Biochemist: The target is a rhodanese-like protein from Methanobacteriales: MSTIKNITPIEALKLMENEDFIILDVRAPWEFAEGHIKNAENLDFTDPDFSENLEKFDKNKKYIVYCKTGRRGGLALKAMKEAGFTEVYNLIGGYVGWNVE

The starting design is a 63-residue minibinder: PRDEVRALLRALLAKNGFDDAVFFDRLIYLIEEGFSYREILARYRHNPRRRKVVAEFIRARLQ

Predicted structure:
């Protein structure tokens, strides 16, 4: 049984408060270097080796993925579902929405 | 126009033996976000099999 869906920043904060999640930043390395969600790991969706690198992650762990505004995150969500990941949430509004007051 | 680009890319992936939805989705994303063909091709400099398909796609688009 898998959970693959989009979540809001409030929902993400609630999930992280009570559970251990891997936060996966699918933006470019330069975007990550300029600022990212605390404890996020960077895995660039536009890297040709994205799928190969994704296979190094534990598919049974829990994931929150995000990009700048949500588009790359949604594509990553689809890729992770097809690769057999079981619990993945895409952050609605991405990093931009995360930083809004 | 968007359907034509997607159809061409699907045809080229199939012709070259690719069954790779992530590769398709990534290329469509890069094209629609306005990356230049040079930028897109450069991303595949160390992946010759995929680079061949990208180059073929670009050549077909320039005709």
């Amino acid at each position: 049984m898998s959970t693959i869906k989009n979540i809001t920043p409030i929902e993400a904060l609630k999930l992280m408060e009570n559970e251990d999640f891997i936060i996966l930043d699918v933006r470019a390395p330069w975007e990550f270097a300029e600022g990212h969600i605390k404890n996020a790991e960077n895995l660039d969706f536009t890297d040709p080796d994205f799928s190969e690198n994704l296979e190094k992650f534990d598919k049974n762990k829990k994931y929150i993925v995000y990009c700048k505004t949500g588009r790359r995150g949604g594509l990553a969500l689809k890729a992770m579902k097809e690769a057999g990941f079981t619990e993945v949430y895409n952050l609605i509004g991405g990093y931009v929405g995360w930083n809004v007051e | 126009p968007r359907d034509e680009v997607r159809a061409l890319l699907r045809a080229l992936l199939a012709k070259n033996g690719f069954d790779d939805a992530v590769f398709f989705d990534r290329l469509i994303y890069l094209i629609e976000e306005g990356f230049s063909y040079r930028e897109i091709l450069a991303r595949y400099r160390h992946n010759p099999r995929r680079r061949k398909v990208v180059a073929e796609f670009i050549r077909a688009r320039l005709q």

Where is the site?

Structural biologist: It spans the target's loop from Phe45 to Asp49 and its helical residues Phe50, Ser51, Arg71, Arg72, Leu75, Lys78 and Ala79. The starting design cannot be placed on the target with confidence. All structures and binding effects here are computed by a model, not measured.

Biochemist: What does R26Q do, in the binder's second helix?

Structural biologist: It scores far above the start and becomes the running best. The binder now has a defined pose, with Gln26 resting on the target's Phe45 and hydrogen bonding to the backbone of Phe45 and Asp47. A neutral amide can both donate and accept hydrogen bonds, which probably suits this loop better than a bulky cation.

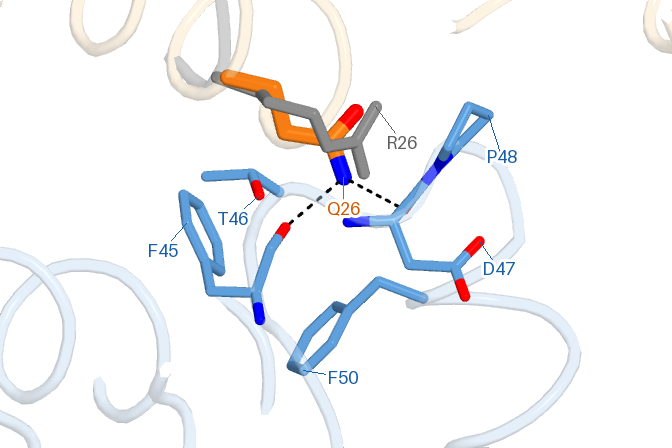
R26Q beside the target's Phe45, Thr46 and Asp47, with the old side chain gray, the new one orange and target residues blue. The close-ups each come from a single predicted structure, whose polar contacts are dashed; the text follows the consensus of the predictions, so the two can differ.

Biochemist: And N47M, in a binder loop?

Structural biologist: This candidate scores above the running best and replaces it. Asn47 only grazes the target's Pro48 and Asp49, whereas Met47 lies against both. The longer, nonpolar side chain plausibly covers more of the proline ring.

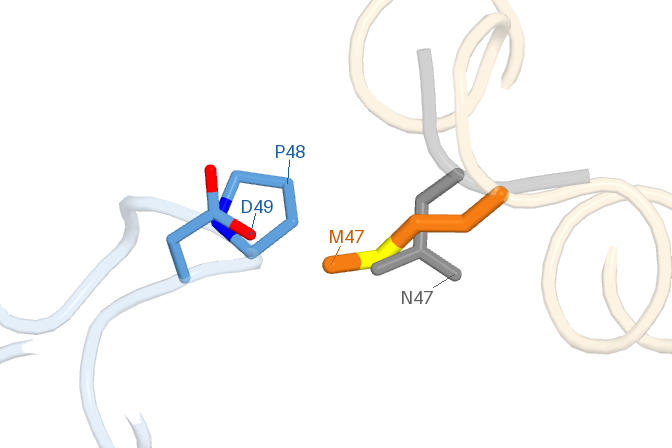
N47M with the target's Pro48 and Asp49.

Biochemist: What if the amide at 26 is shortened, with Q26N?

Structural biologist: That falls far below the running best. Asn26 still bonds to the target's Phe45 backbone, but trades the Asp47 backbone for that of Thr46 and leans on Thr46 instead of Phe45. Glutamine's extra methylene appears to provide the necessary reach.

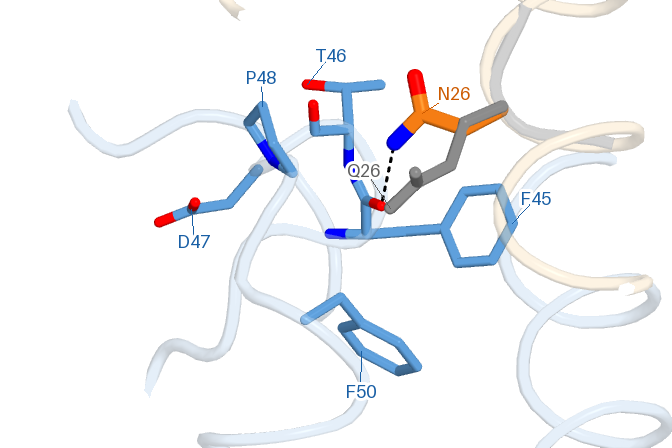
Q26N with the target's Phe45, Thr46 and Asp47.

Biochemist: How about D25L in the second helix, with R43K in the third?

Structural biologist: Together they score far below the running best. Leu25 touches the target's Leu75 and Lys78 but cannot make Asp25's salt bridge to Lys78. Lys43 keeps Arg43's hydrogen bond to the target's Thr46 side chain and loses the one to its backbone. The binder's Met47 also leaves Asp49. This candidate cannot separate the two substitutions.

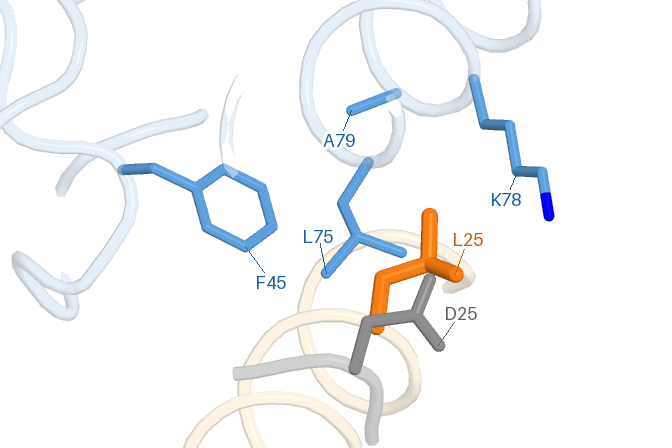
D25L with the target's Phe45, Leu75, Lys78 and Ala79.

Biochemist: Does I28V, also in the second helix, change anything?

Structural biologist: It scores level with the running best and is not kept. Either side chain merely brushes the target's Arg71, so the missing methyl group probably matters little. The binder's Met47 slips off Asp49 without evident cost.

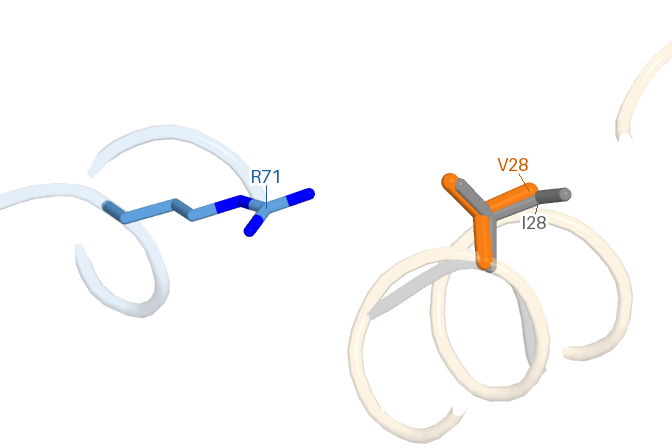
I28V with the target's Arg71.

Biochemist: What about V22Y, earlier in that helix?

Structural biologist: The candidate lands far below the running best. Val22 sits against the target's Ala79, and with tyrosine the binder's placement becomes uncertain. I infer that the space fits a small nonpolar group and an aromatic ring crowds it.

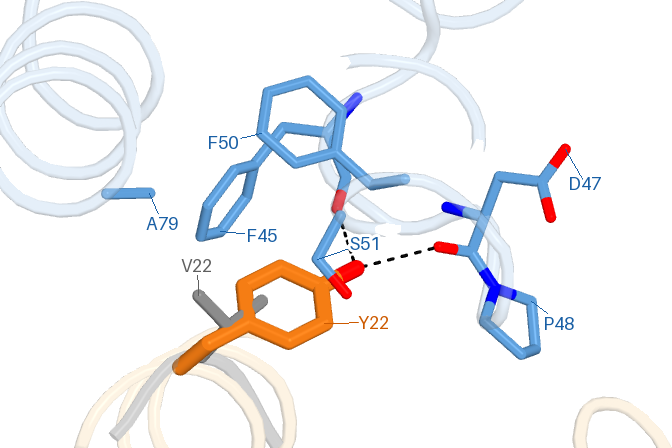
V22Y with the target's Phe45, Phe50, Ser51 and Ala79.

Biochemist: And R43H?

Structural biologist: It scores far below the running best. His43 keeps the bond to the target's Thr46 backbone and touches Thr46 and Pro48, but loses the bond to the threonine side chain. Histidine is shorter than arginine and mostly neutral, and either difference could matter.

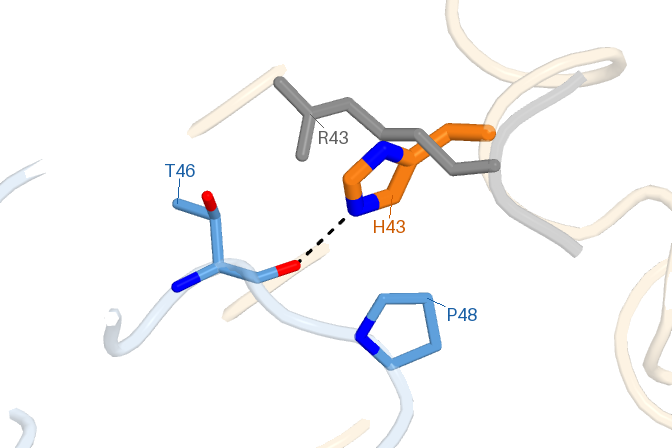
R43H with the target's Thr46 and Pro48.

Biochemist: Suppose D25V is combined with Y44W, in the third helix.

Structural biologist: The pair scores far below the running best, and no reliable pose remains. Valine gives up the charge that pairs with the target's Lys78, while tryptophan enlarges the ring that rests on Pro48. Either or both could be responsible.

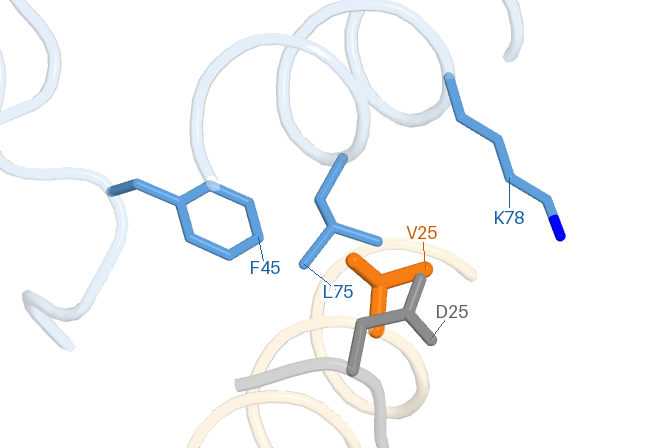
D25V with the target's Phe45, Leu75 and Lys78.

Biochemist: What does D25M do alone?

Structural biologist: It comes in far below the running best. Met25 touches the target's Leu75, Lys78 and Ala79, a broader patch than Asp25 covers, but the salt bridge is gone. Added nonpolar contact apparently cannot replace that charge pair.

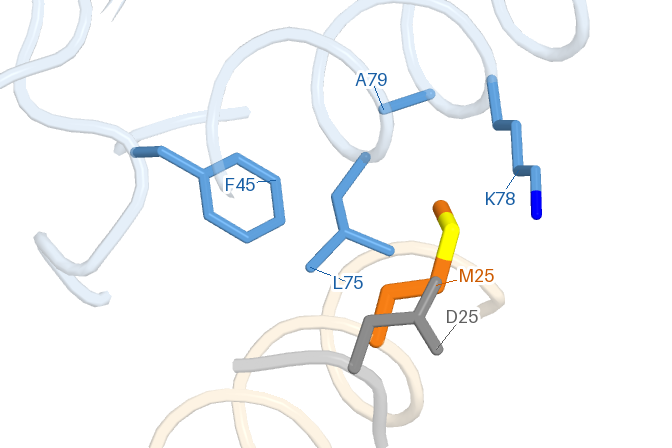
D25M with the target's Leu75, Lys78 and Ala79.

Biochemist: And D25E, which keeps the charge?

Structural biologist: That scores below the running best, though less severely. Glu25 stays against the target's Leu75 yet makes no salt bridge to Lys78. The longer side chain seems to put the carboxylate out of position.

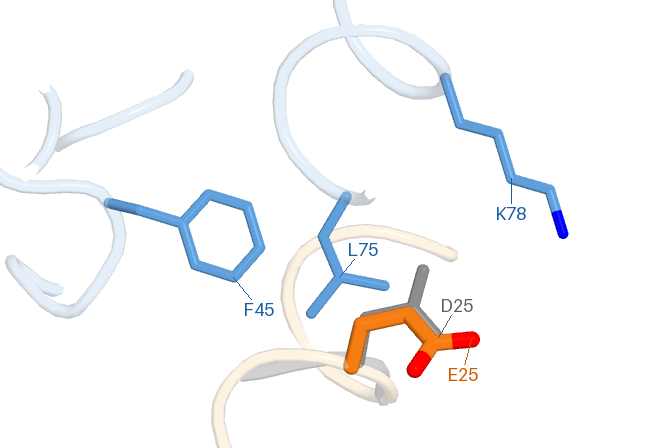
D25E with the target's Phe45, Leu75 and Lys78.

Biochemist: What happens with M47Y, plus R61M in the fourth helix?

Structural biologist: This candidate scores above the running best, and both substitutions carry forward. Tyr47 lies against the target's Pro48 and Asp49, as methionine does, and adds a hydrogen bond to Asp49. Position 61 has no lasting target contact with either residue. Tyrosine is the likelier contributor, but its effect is not isolated.

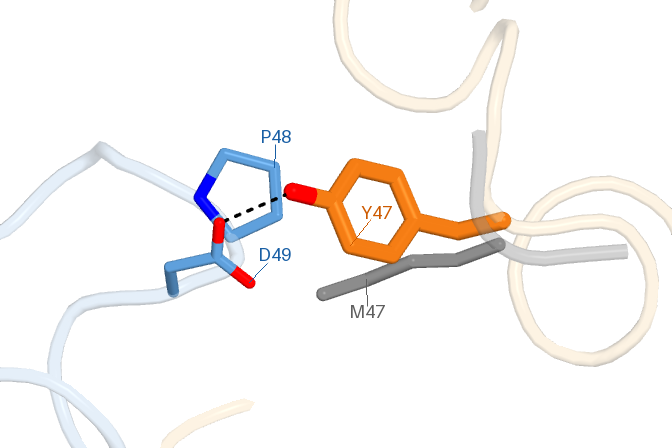
M47Y with the target's Pro48 and Asp49.

Biochemist: How about A21S in the second helix, with R50K in the fourth?

Structural biologist: They score about even with the running best, and neither is adopted. Ser21 gains a hydrogen bond to the target's Glu82, where alanine has no steady contact. Lys50 bonds to the target's Pro48 backbone just as Arg50 does. The added bond brings no visible net gain.

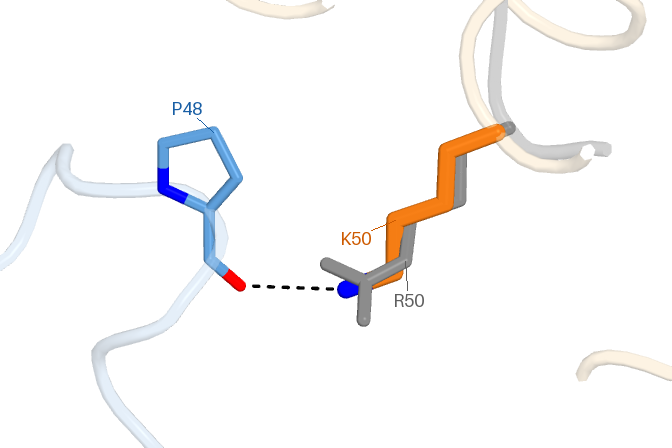
R50K with the target's Pro48.

Biochemist: And an aromatic ring at 43, with R43Y?

Structural biologist: The score drops far below the running best. Tyr43 touches the target's Thr46 but makes none of arginine's hydrogen bonds. Elsewhere, the binder's Leu30 loses Thr46, and its Arg6 is no longer near the target's like-charged Arg71. Any relief from that repulsion seems outweighed by the losses at Thr46.

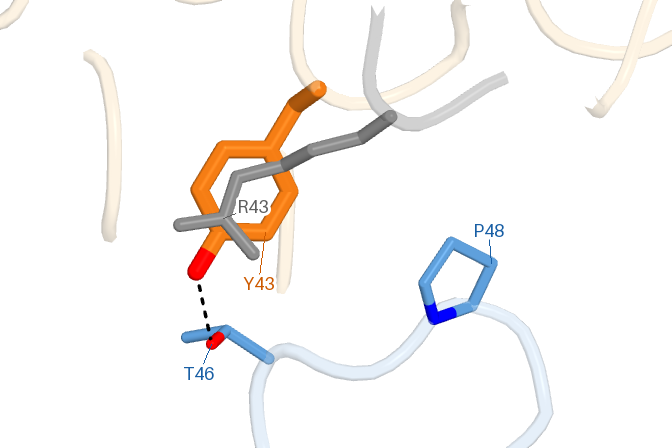
R43Y with the target's Thr46 and Pro48.

Biochemist: What does R50K do by itself?

Structural biologist: It scores on a par with the running best, so arginine stays. Both side chains hydrogen bond to the target's Pro48 backbone, suggesting that either long, positively charged donor serves.

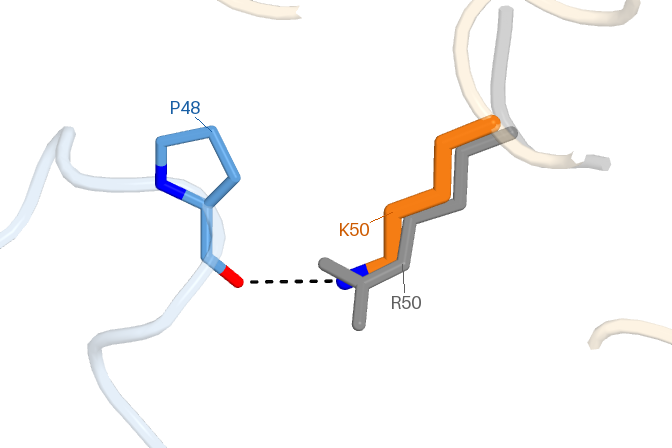
R50K with the target's Pro48.

Biochemist: What about R43K with A55N, in the fourth helix?

Structural biologist: The pair scores much like the running best and is not kept. Lys43 loses the bond to the target's Thr46 backbone but touches that residue and still bonds to its side chain. Position 55 has no stable target contact either way. Lysine thus looks tolerable, unlike histidine and tyrosine, which lack that side-chain bond. This hints that D25L drives the earlier drop with R43K, though the backgrounds differ.

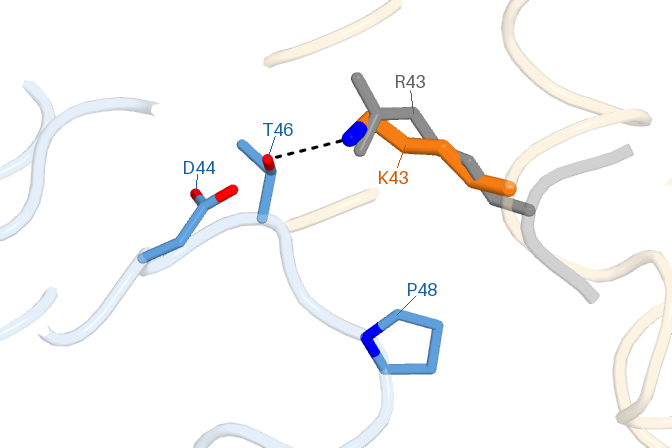
R43K with the target's Asp44, Thr46 and Pro48.

Biochemist: And Y29Q, in the second helix?

Structural biologist: It sits far below the running best. Tyr29 spans the target's Thr46, Arg71, Arg72 and Leu75, and hydrogen bonds to Arg72. Gln29 only touches Thr46 and Arg72. The binder's Glu33 switches its salt bridge from Arg71 to Arg72, and its Asp25 gains contact with Phe45, but these shifts apparently cannot replace a broad ring linking the target's loop and helix.

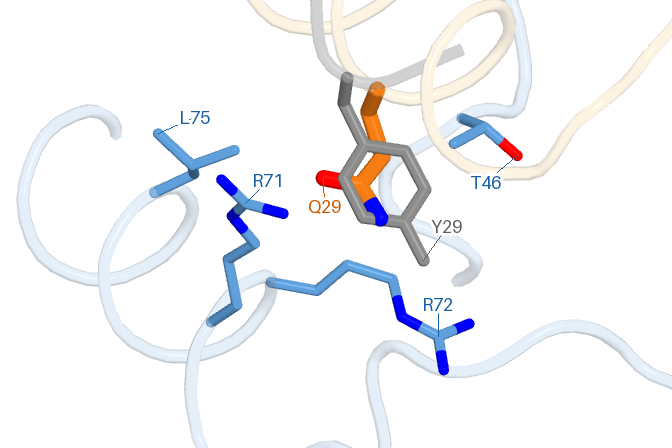
Y29Q with the target's Thr46, Arg71, Arg72 and Leu75.

Biochemist: How does Q26F fare?

Structural biologist: It scores far below the running best, with no dependable pose. Phenylalanine is bulkier, and its side chain cannot make glutamine's hydrogen bonds to the target's Phe45 and Asp47 backbone. Alongside arginine and asparagine, it suggests that both length and polar chemistry matter here.

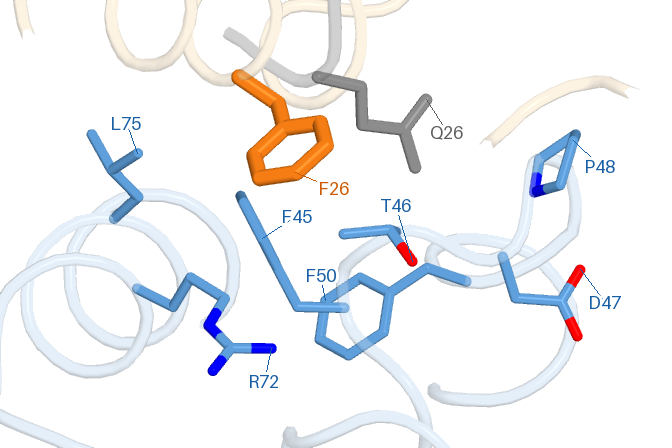
Q26F with the target's Phe45, Thr46 and Asp47.

Biochemist: What if L30A, in the second helix, comes with R50A?

Structural biologist: That candidate scores far below the running best. Ala30 loses leucine's contact with the target's Thr46, and Ala50 loses the bond to the Pro48 backbone. The binder's Tyr47 also stops resting on Asp49. The grip on the loop seems to loosen, but I cannot apportion the loss.

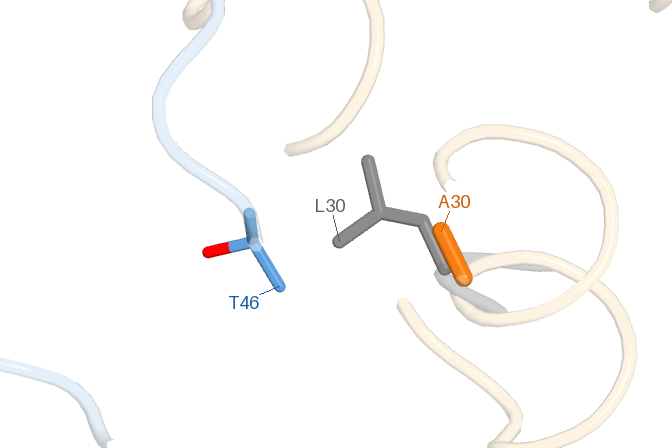
L30A with the target's Thr46.

Biochemist: And D25N with R38A, in the third helix?

Structural biologist: These score below the running best. Asn25 keeps aspartate's shape and its contact with the target's Leu75, but not the salt bridge to Lys78. The binder's Tyr29 also loses Leu75. Position 38 has no persistent target contact, so the missing charge at 25 is the likelier cause, although R38A could contribute.

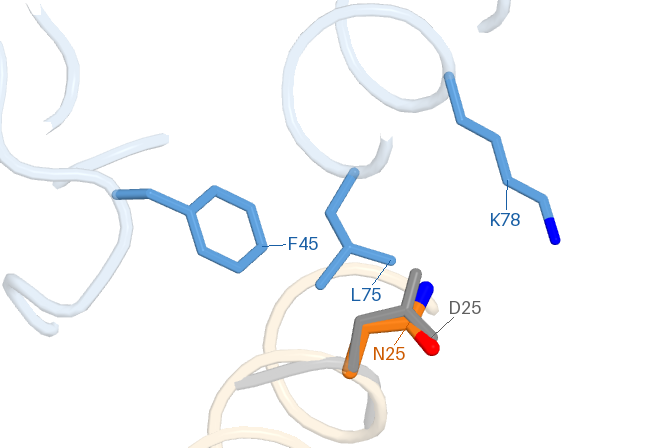
D25N with the target's Phe45, Leu75 and Lys78.

Biochemist: Which design is best overall?

Structural biologist: The one carrying R26Q, N47Y (by way of methionine) and R61M. It scores far above the start, and its interface is predicted with confidence.

Its sequence is: PRDEVRALLRALLAKNGFDDAVFFDQLIYLIEEGFSYREILARYRHYPRRRKVVAEFIRAMLQ

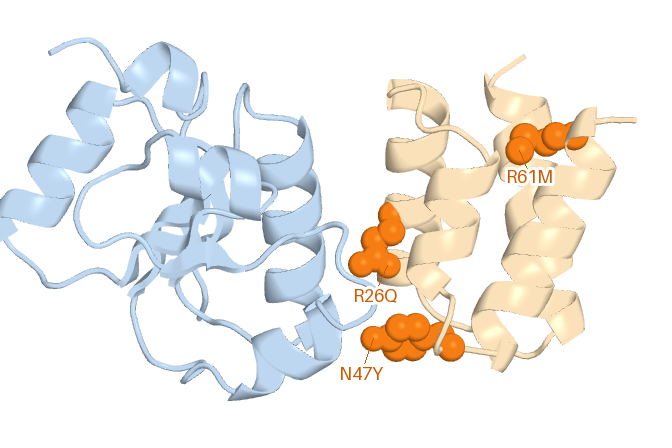
The final complex, with the target pale blue, the binder pale orange and side chains that differ from the start as orange spheres.

Biochemist: So what does this target want from a binder?

Structural biologist: Along the target's loop, the predictions favor well-placed hydrogen bonds backed by close packing. The binder's Gln26 reaches the backbone of Phe45 and Asp47. Position 43 suits a long, positive donor to Thr46, arginine or probably lysine, and position 50 takes either for the Pro48 backbone. A large side chain at 47 covers Pro48 and Asp49, with tyrosine in the best design. The binder's Leu30 and Tyr44 rest on Thr46 and Pro48 respectively, though neither is tested alone.

On the target's helical side, the predictions favor a small nonpolar residue like Val22 against Ala79, the short acid Asp25 paired with Lys78, and the ring of Tyr29 across Arg71, Arg72 and Leu75. The binder's Glu32 and Glu33 also form salt bridges with Arg71, but their contribution is untested.

The predictions argue against bulk at 22, neutralizing or lengthening Asp25, replacing Gln26 with a shorter, aromatic or positive residue, removing the ring at 29, placing a ring at 43, and trimming 30 and 50 together. Extra nonpolar contact at 25 or 43 is not expected to repay the polar interactions it displaces.